The target was methylmalonyl-CoA epimerase.

Target sequence: MTRLDHVGIACRDLDASVAFYRSTYGFEVEHEEVNEEQGVREAMLRVNGTDDGGATYLQLLEPTRADSPVAKFLERNGEGVHHVAFGTADVAATAAGVGGSGVRVLDAEPRRGTAGSRIVFLHPKDCGGVLTELVQSPDGAHGELDGAHGERDDDRPGISG

Starting minibinder sequence: MSEDEREFERFLERLKRAPESELDRAYYEYIEQLFAAARSGDPKIDEYYERYQRIAEERRRRR

Co-folded model of the target and the binder:
Amino acid sequence: MTRLDHVGIACRDLDASVAFYRSTYGFEVEHEEVNEEQGVREAMLRVNGTDDGGATYLQLLEPTRADSPVAKFLERNGEGVHHVAFGTADVAATAAGVGGSGVRVLDAEPRRGTAGSRIVFLHPKDCGGVLTELVQSPDGAHGELDGAHGERDDDRPGISG
Amino acid sequence: MSEDEREFERFLERLKRAPESELDRAYYEYIEQLFAAARSGDPKIDEYYERYQRIAEERRRRR
């Protein structure tokens, strides 16, 4: 099953953007993270959802250095929507399914994402021009971090954000 | 054909003769470049995808 997990938004000033969404819409920060490899600071703001899982978030992304892919995105496009992410119980199986329907999958193996998630990206030209992410949260609970809980077989091809 | 394309073709031909460890290093380097291109909105993403796939194909052929 696929749900809308989050919308990624590139911004130049994370604190200002968080303040805007909190004051304007009442969204609260549930998770913050620095991904040094990708050169970004991020905040996950909960938009809706319940304790049953299925929460949807805004993922605000601020580059921490000029060579970050997000910094390059901002230079090319300005602030705005960076990607959309669909949640799945099994990212590897879902990626195989969409790949079989002709969508180019950009990762050979799922990689680590925000909050210990597993992610793959899809080729934006096969997705209507939208950079699209498939994301699998640990145990289906988004934003929950329990440390090294019941690791799956290690099939990550490398370190990523 | 651009100079950049000719340079990649020469690189790929060298990889075909290279040790398996060098081929693996190139494979992971190119997948990271593709990932970065996607996240940066690089208009040349089709080129990154093609190059990654050609290295991946060579890696599969040798394994």
């Amino acid at each position: 099953m696929t749900r809308l997990d989050h919308v990624g938004i590139a911004c130049r000033d994370l604190d200002a953007s968080v303040a805007f969404y909190r004051s304007t819409y009442g969204f609260e920060v549930e998770h913050e993270e620095v991904n040094e490899e990708q050169g970004v600071r991020e905040a996950m703001l909960r938009v809706n959802g319940t304790d049953d899982g299925g929460a949807t978030y805004l993922q605000l992304l601020e580059p921490t250095r000029a060579d970050s892919p997000v910094a390059k995105f901002l230079e090319r496009n300005g602030e705005g929507v960076h990607h959309v992410a669909f949640g799945t119980a099994d990212v590897a199986a879902t990626a195989a399914g969409v790949g079989g329907s002709g969508v180019r999958v950009l990762d050979a193996e799922p990689r680590r994402g925000t909050a210990g998630s597993r992610i793959v990206f899809l080729h934006p030209k096969d997705c209507g021009g939208v950079l699209t992410e498939l994301v699998q949260s640990p145990d289906g609970a988004h934003g929950e971090l329990d440390g090294a809980h019941g690791e799956r077989d290690d099939d990550r091809p490398g370190i990523s954000g | 054909m651009s100079e950049d394309e000719r340079e990649f073709e020469r690189f790929l031909e060298r990889l075909k003769r290279a040790p398996e460890s060098e081929l693996d290093r190139a494979y992971y380097e190119y997948i990271e470049q593709l990932f970065a291109a996607a996240r940066s909105g690089d208009p040349k993403i089709d080129e990154y995808y093609e190059r990654y796939q050609r290295i991946a194909e060579e890696r599969r052929r040798r394994r």

Every structure and binding outcome described here was computed, not measured.

Within the binder, I31Q, S40D and I45Y together sharply decreased predicted affinity, so the starting sequence remained the working design. On helix 2, I31 had grazed target L106, D107 and R111, while S40 had rested against target P69 and K72 and hydrogen-bonded to R76. On helix 3, I45 had packed against target H123 and P124. The variant could not be placed reliably, and no single substitution could be blamed.

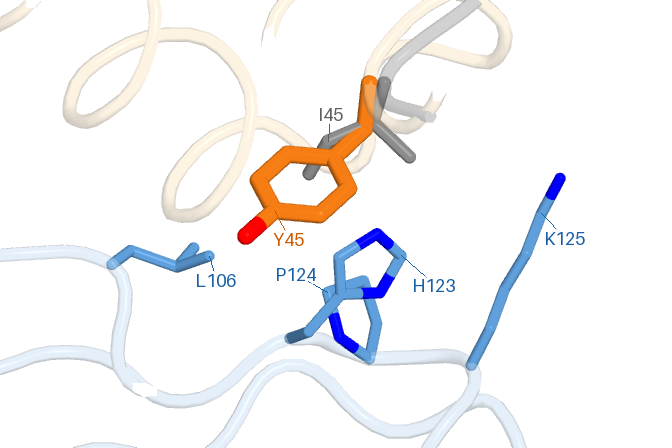
I45Y laid onto the earlier pose near target H123 and P124, with the old side chain gray, the new one orange and target residues blue. Dashes in these pictures mark polar contacts in a single prediction; some don't hold up in repeat predictions, and the text doesn't count them.

Upon R39M in helix 2, the complex was predicted to form more readily, and this variant became the working design. Methionine gave up arginine's hydrogen bond to target Q38, kept the backbone hydrogen bond to H82 and the packing on H82 and F121, and added P69 and L131. This largely nonpolar patch probably suited a flexible, uncharged side chain better than a charged one.

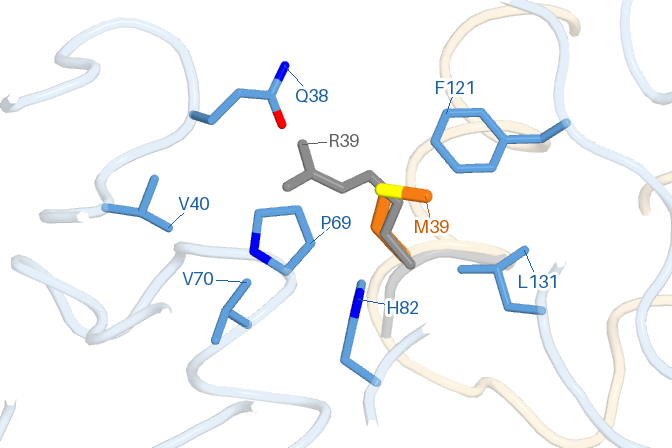
R39M among target Q38, P69, H82, F121 and L131.

The affinity prediction for Y28E, F35I and S40A, all in helix 2, pointed upward, and all three were carried forward. Binder position 28 had no lasting contact before or after. I35 kept target F121 and traded R111 for L106, while A40 lost serine's side-chain hydrogen bond to target R76 but kept the backbone one and its packing. Binder M39 slipped off target F121. Nonpolar side chains may have fitted well at 35 and 40, but their contributions were not separated.

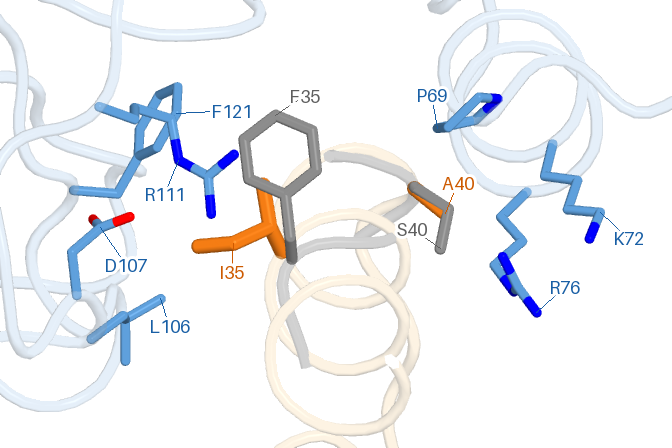
S40A and F35I with target P69, K72, R76, L106 and F121.

Computed against the working design, Q33R was neutral for binding and was not kept. Neither side chain at this helix 2 position engaged the target consistently, which probably explained the tolerance.

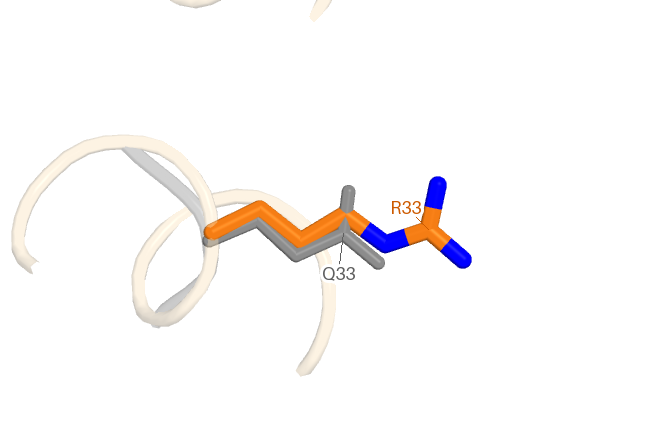
Q33R, with no target residue close enough to draw.

Combining L34W, A40N and D46I greatly lowered the binder's predicted affinity. L34 had packed on target L106, and A40 on P69 and K72. In helix 3, D46 had formed salt bridges with target R104 and K125 and a hydrogen bond to H123, none of which an isoleucine side chain could supply. That loss or added bulk may have mattered, but no dependable pose emerged to tell them apart.

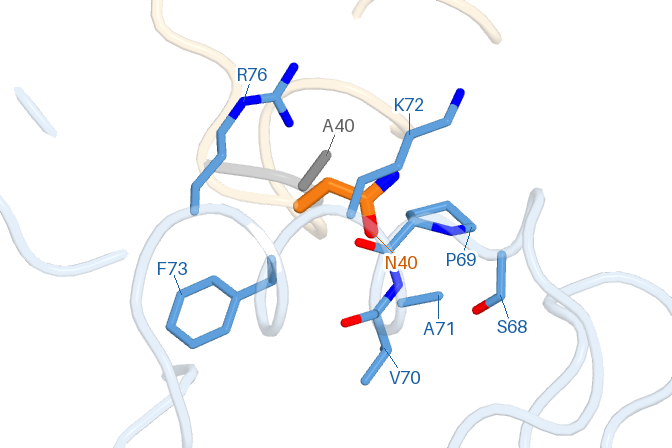
A40N laid onto the earlier pose near target P69, K72 and R76.

With A38R in helix 2, the modelled complex formed far less readily. Alanine had only brushed target L106 and L131, and the variant found no convincing placement. A long, charged side chain probably could not be accommodated beside these leucines: light contact need not mean spare room.

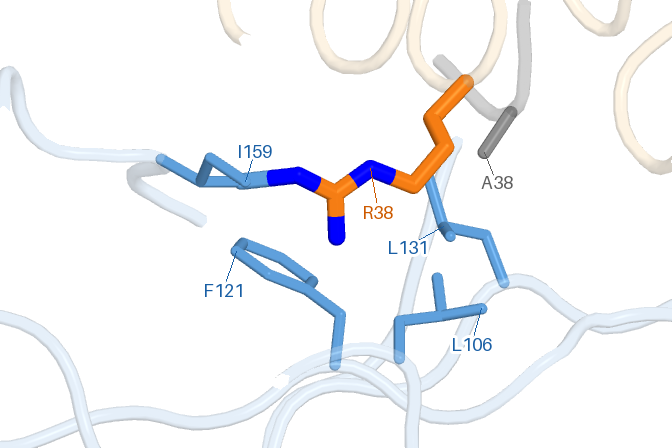
A38R near target L106, F121 and L131.

Predicted affinity fell steeply for A40E, D46H and Y52S. Binder E40 gained a salt bridge to target K72 but lost the backbone hydrogen bond to R76. H46 merely grazed target R104 and H123, and S52 in helix 3 lost tyrosine's faint contact with target L106, D107 and A108. Binder Y27 picked up target A108. Losing both salt bridges at position 46 plausibly outweighed the gains.

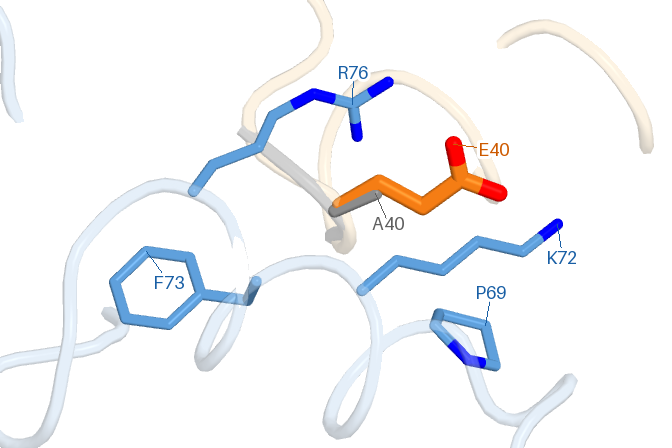
A40E beside target P69, K72, F73 and R76.

Relative to the working design, I31Y with Y49I was computed to be unfavorable for binding. Y31 hydrogen-bonded to target D107 and packed on D107 and R111, while I49 in helix 3 kept target L106 and H123 but lost R104. Elsewhere, binder Y27, E28 and A38 gained contacts, and I35, D42 and I45 each lost one. New hydrogen bonds evidently did not guarantee a better prediction, though neither substitution was tested alone.

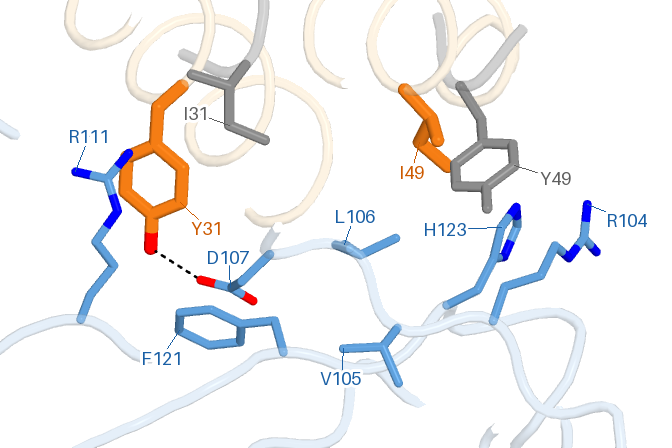
Y49I and I31Y with target R104, L106, D107, R111 and H123.

The substitutions A40Q, D42E and D46E decreased the binder's predicted affinity. Q40 preserved alanine's contacts. E42, in the loop between helices 2 and 3, kept the salt bridge to target R76 but no longer packed against it. E46 held target R104 but lost K125 and H123, suggesting that aspartate's shorter reach fitted that cluster more closely.

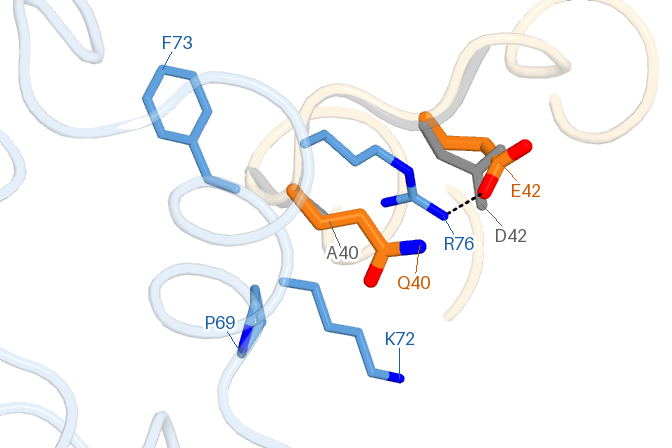
A40Q and D42E near target P69, K72 and R76.

Upon I35Y and D46K, complex formation was predicted to be much poorer, with no trustworthy pose. Tyrosine put a larger, more polar group where isoleucine had packed on target L106 and F121. Lysine brought positive charge to a position facing target R104 and K125. Crowding, repulsion or both could have been responsible.

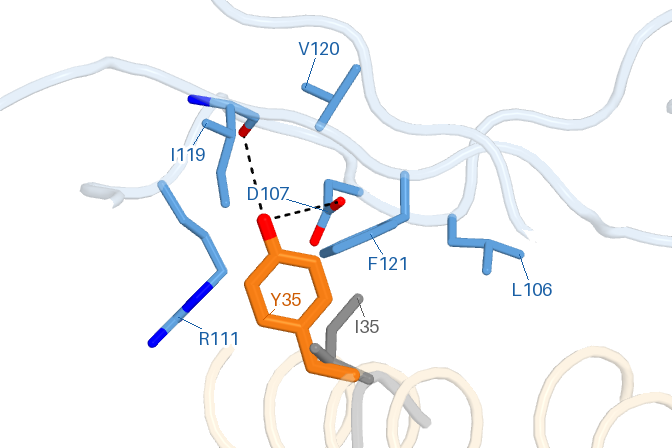
I35Y near target L106, R111 and F121.

For M39P with D42Q, the affinity prediction dropped sharply. Binder M39 had by then packed on target Q38 and H82, with a backbone hydrogen bond to H82, and D42 had paired with target R76. Proline can distort a helix and glutamine cannot form a salt bridge, but the variant's placement was too uncertain to confirm either explanation.

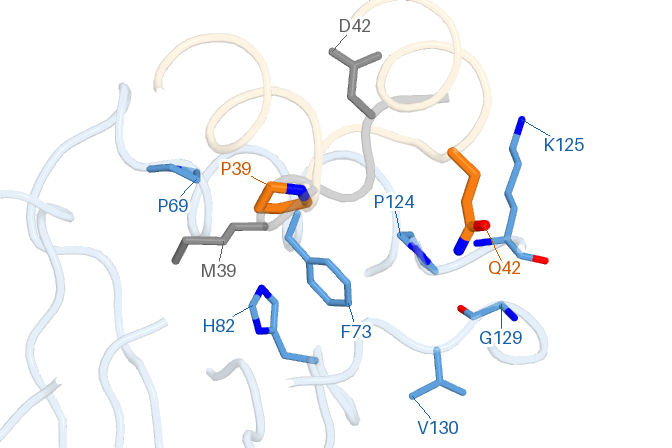
M39P and D42Q laid onto the earlier pose near target P69, H82 and P124.

Computed binding for A40E, D42N and D46E was about level with the working design, which was retained. E40 still packed on target P69 and K72 but lost the backbone hydrogen bond to R76. N42 scarcely reached target R76, and E46 bridged only to R104. The contacts did not explain why these losses were tolerated, and the result argued against an absolute need for alanine at 40 or aspartate at 42 and 46.

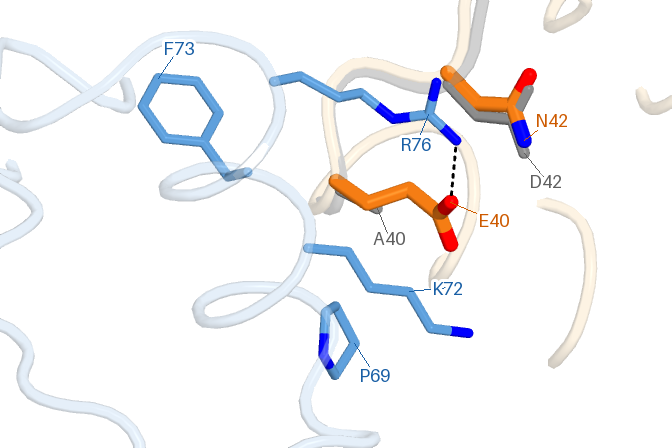
A40E and D42N near target P69, K72 and R76.

On its own, A40Y greatly reduced the binder's predicted affinity. Tyrosine packed on target K72 and F73, giving up P69 and the backbone hydrogen bond to R76. Binder D42 and P43 also lost target R76, although Y52 gained a hydrogen bond to the backbone of target L106. The rigid ring probably displaced the binder's loop in a way that flexible glutamate need not.

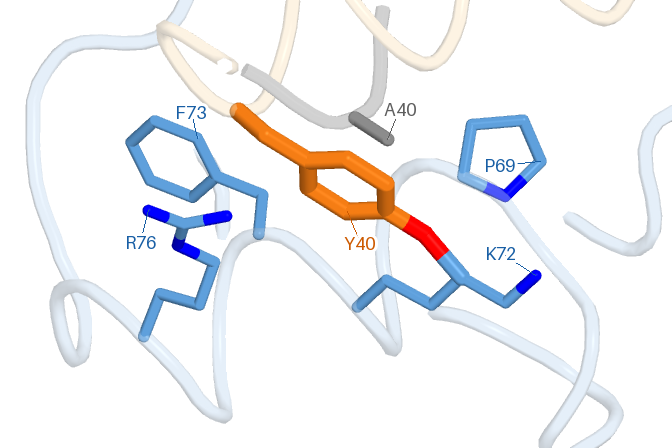
A40Y among target P69, K72, F73 and R76.

With Q33L and M39R, the complex was expected to form less readily. Binder position 33 stayed out of steady contact, while R39 restored its hydrogen bond to target Q38 and its packing on F121. Since R39M alone had helped, the reversion was the likelier cause, again suggesting a preference for an uncharged side chain.

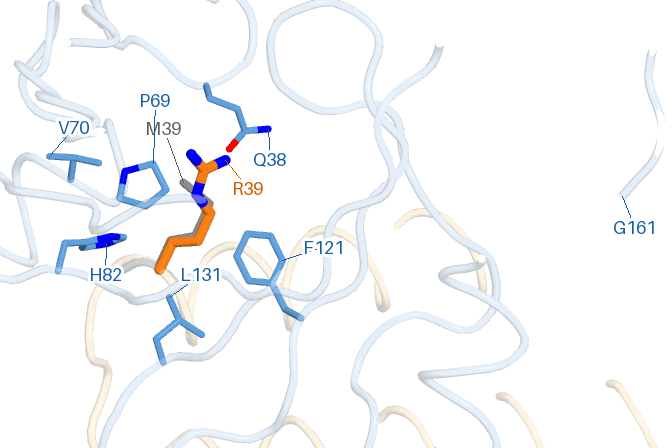
M39R among target Q38, P69, H82, F121 and L131.

The affinity prediction for I45S was far lower. Serine hydrogen-bonded to target H123 and still packed against it, but lost P124. Binder A40 and P43 lost contacts with target R76, and Y49 lost H123, while M39 gained L131. Isoleucine's nonpolar bulk apparently seated this end of helix 3 in a way that one hydrogen bond could not replace.

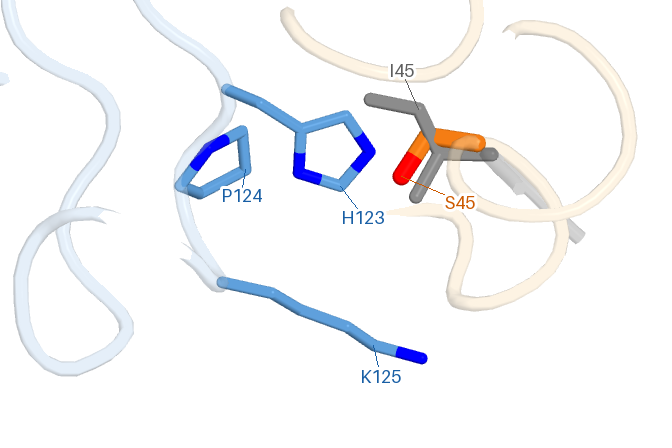
I45S beside target H123, P124 and K125.

Compared with the working design, I31H and E32R in helix 2 were computed to favor binding, and both were carried forward. Where isoleucine had made only glancing contact, H31 hydrogen-bonded to target D107 and the backbone of L106 and packed on R111. E32 no longer had a steady partner, whereas R32 formed a salt bridge with target E37. Binder M39 regained target F121, and I35 lost L106. Better polar pairing probably helped, though the two substitutions could not be credited separately.

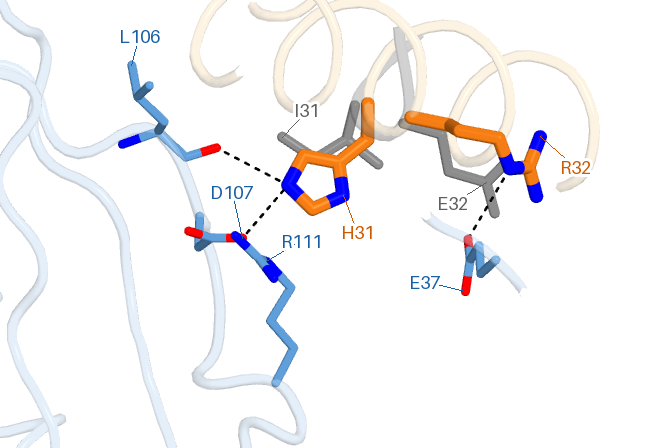
I31H and E32R with target E37, L106, D107 and R111.

Within the binder, E5A and L12F in helix 1 and E50N in helix 3 left predicted affinity essentially unchanged and were not kept. None of these positions had a persistent target contact before or after.

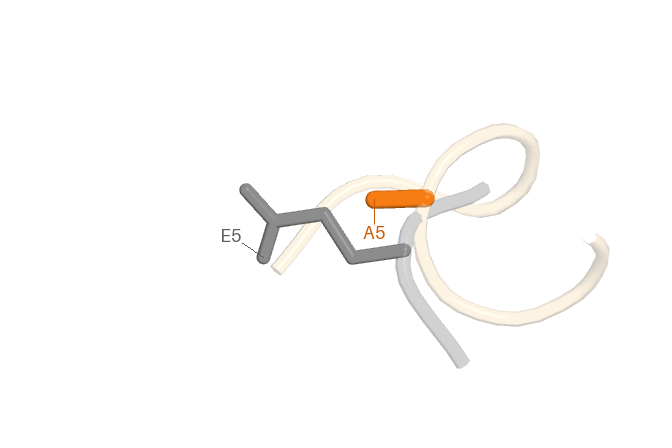
E5A, with no target residue close enough to draw.

Upon I35F and I45N, the modelled complex formed much less readily. F35 kept target R111 and F121 and added Q38. N45 packed on target H123 and made a backbone hydrogen bond to it, but lost P124. Binder P43 gained a backbone hydrogen bond to target K125, while M39 lost Q38 and A40 lost K72. The resemblance to I45S suggested that a polar residue at 45 was costly, although F35 may have contributed.

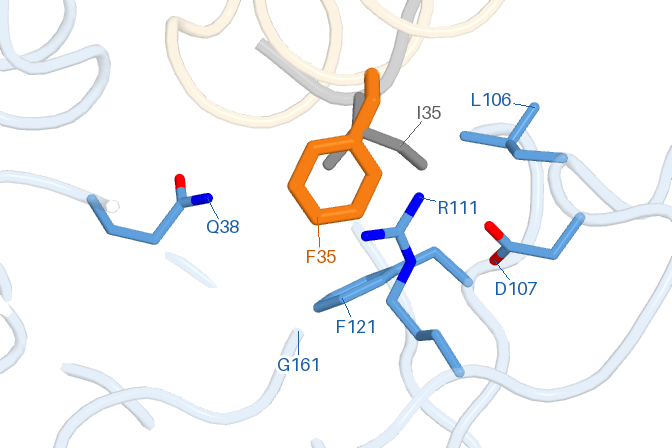
I35F near target Q38, L106, R111 and F121.

The best design carried Y28E, I31H, E32R, F35I, R39M and S40A. It was predicted to bind far better than the start, with a confidently modelled interface.

Final sequence: MSEDEREFERFLERLKRAPESELDRAYEEYHRQLIAAAMAGDPKIDEYYERYQRIAEERRRRR

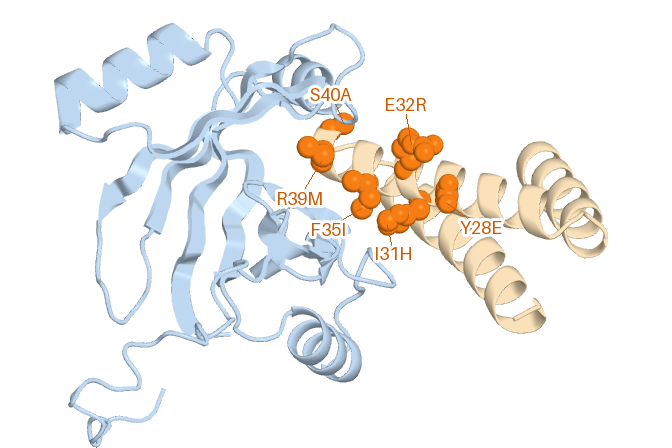
The final complex, with the target pale blue, the binder pale orange and side chains that differ from the start as orange spheres.

Overall, the predictions favored nonpolar packing by binder helices 2 and 3, bordered by matched polar groups. The clearest preferences were methionine at 39 against target P69, H82 and F121, isoleucine at 45 against H123 and P124, and a small residue at 38 beside L106 and L131. Binder L34, I35, A40 and Y49 completed the packing, though their individual value was less certain. Around them, the favored design paired binder H31 with target D107, R32 with E37, D42 with R76, and D46 with R104 and K125, although the aspartates were not indispensable. The predictions disfavored arginine at binder 38 or 39, tyrosine at 40 and small polar residues at 45, and variants with proline at 39 or no acid at 46 also fared poorly.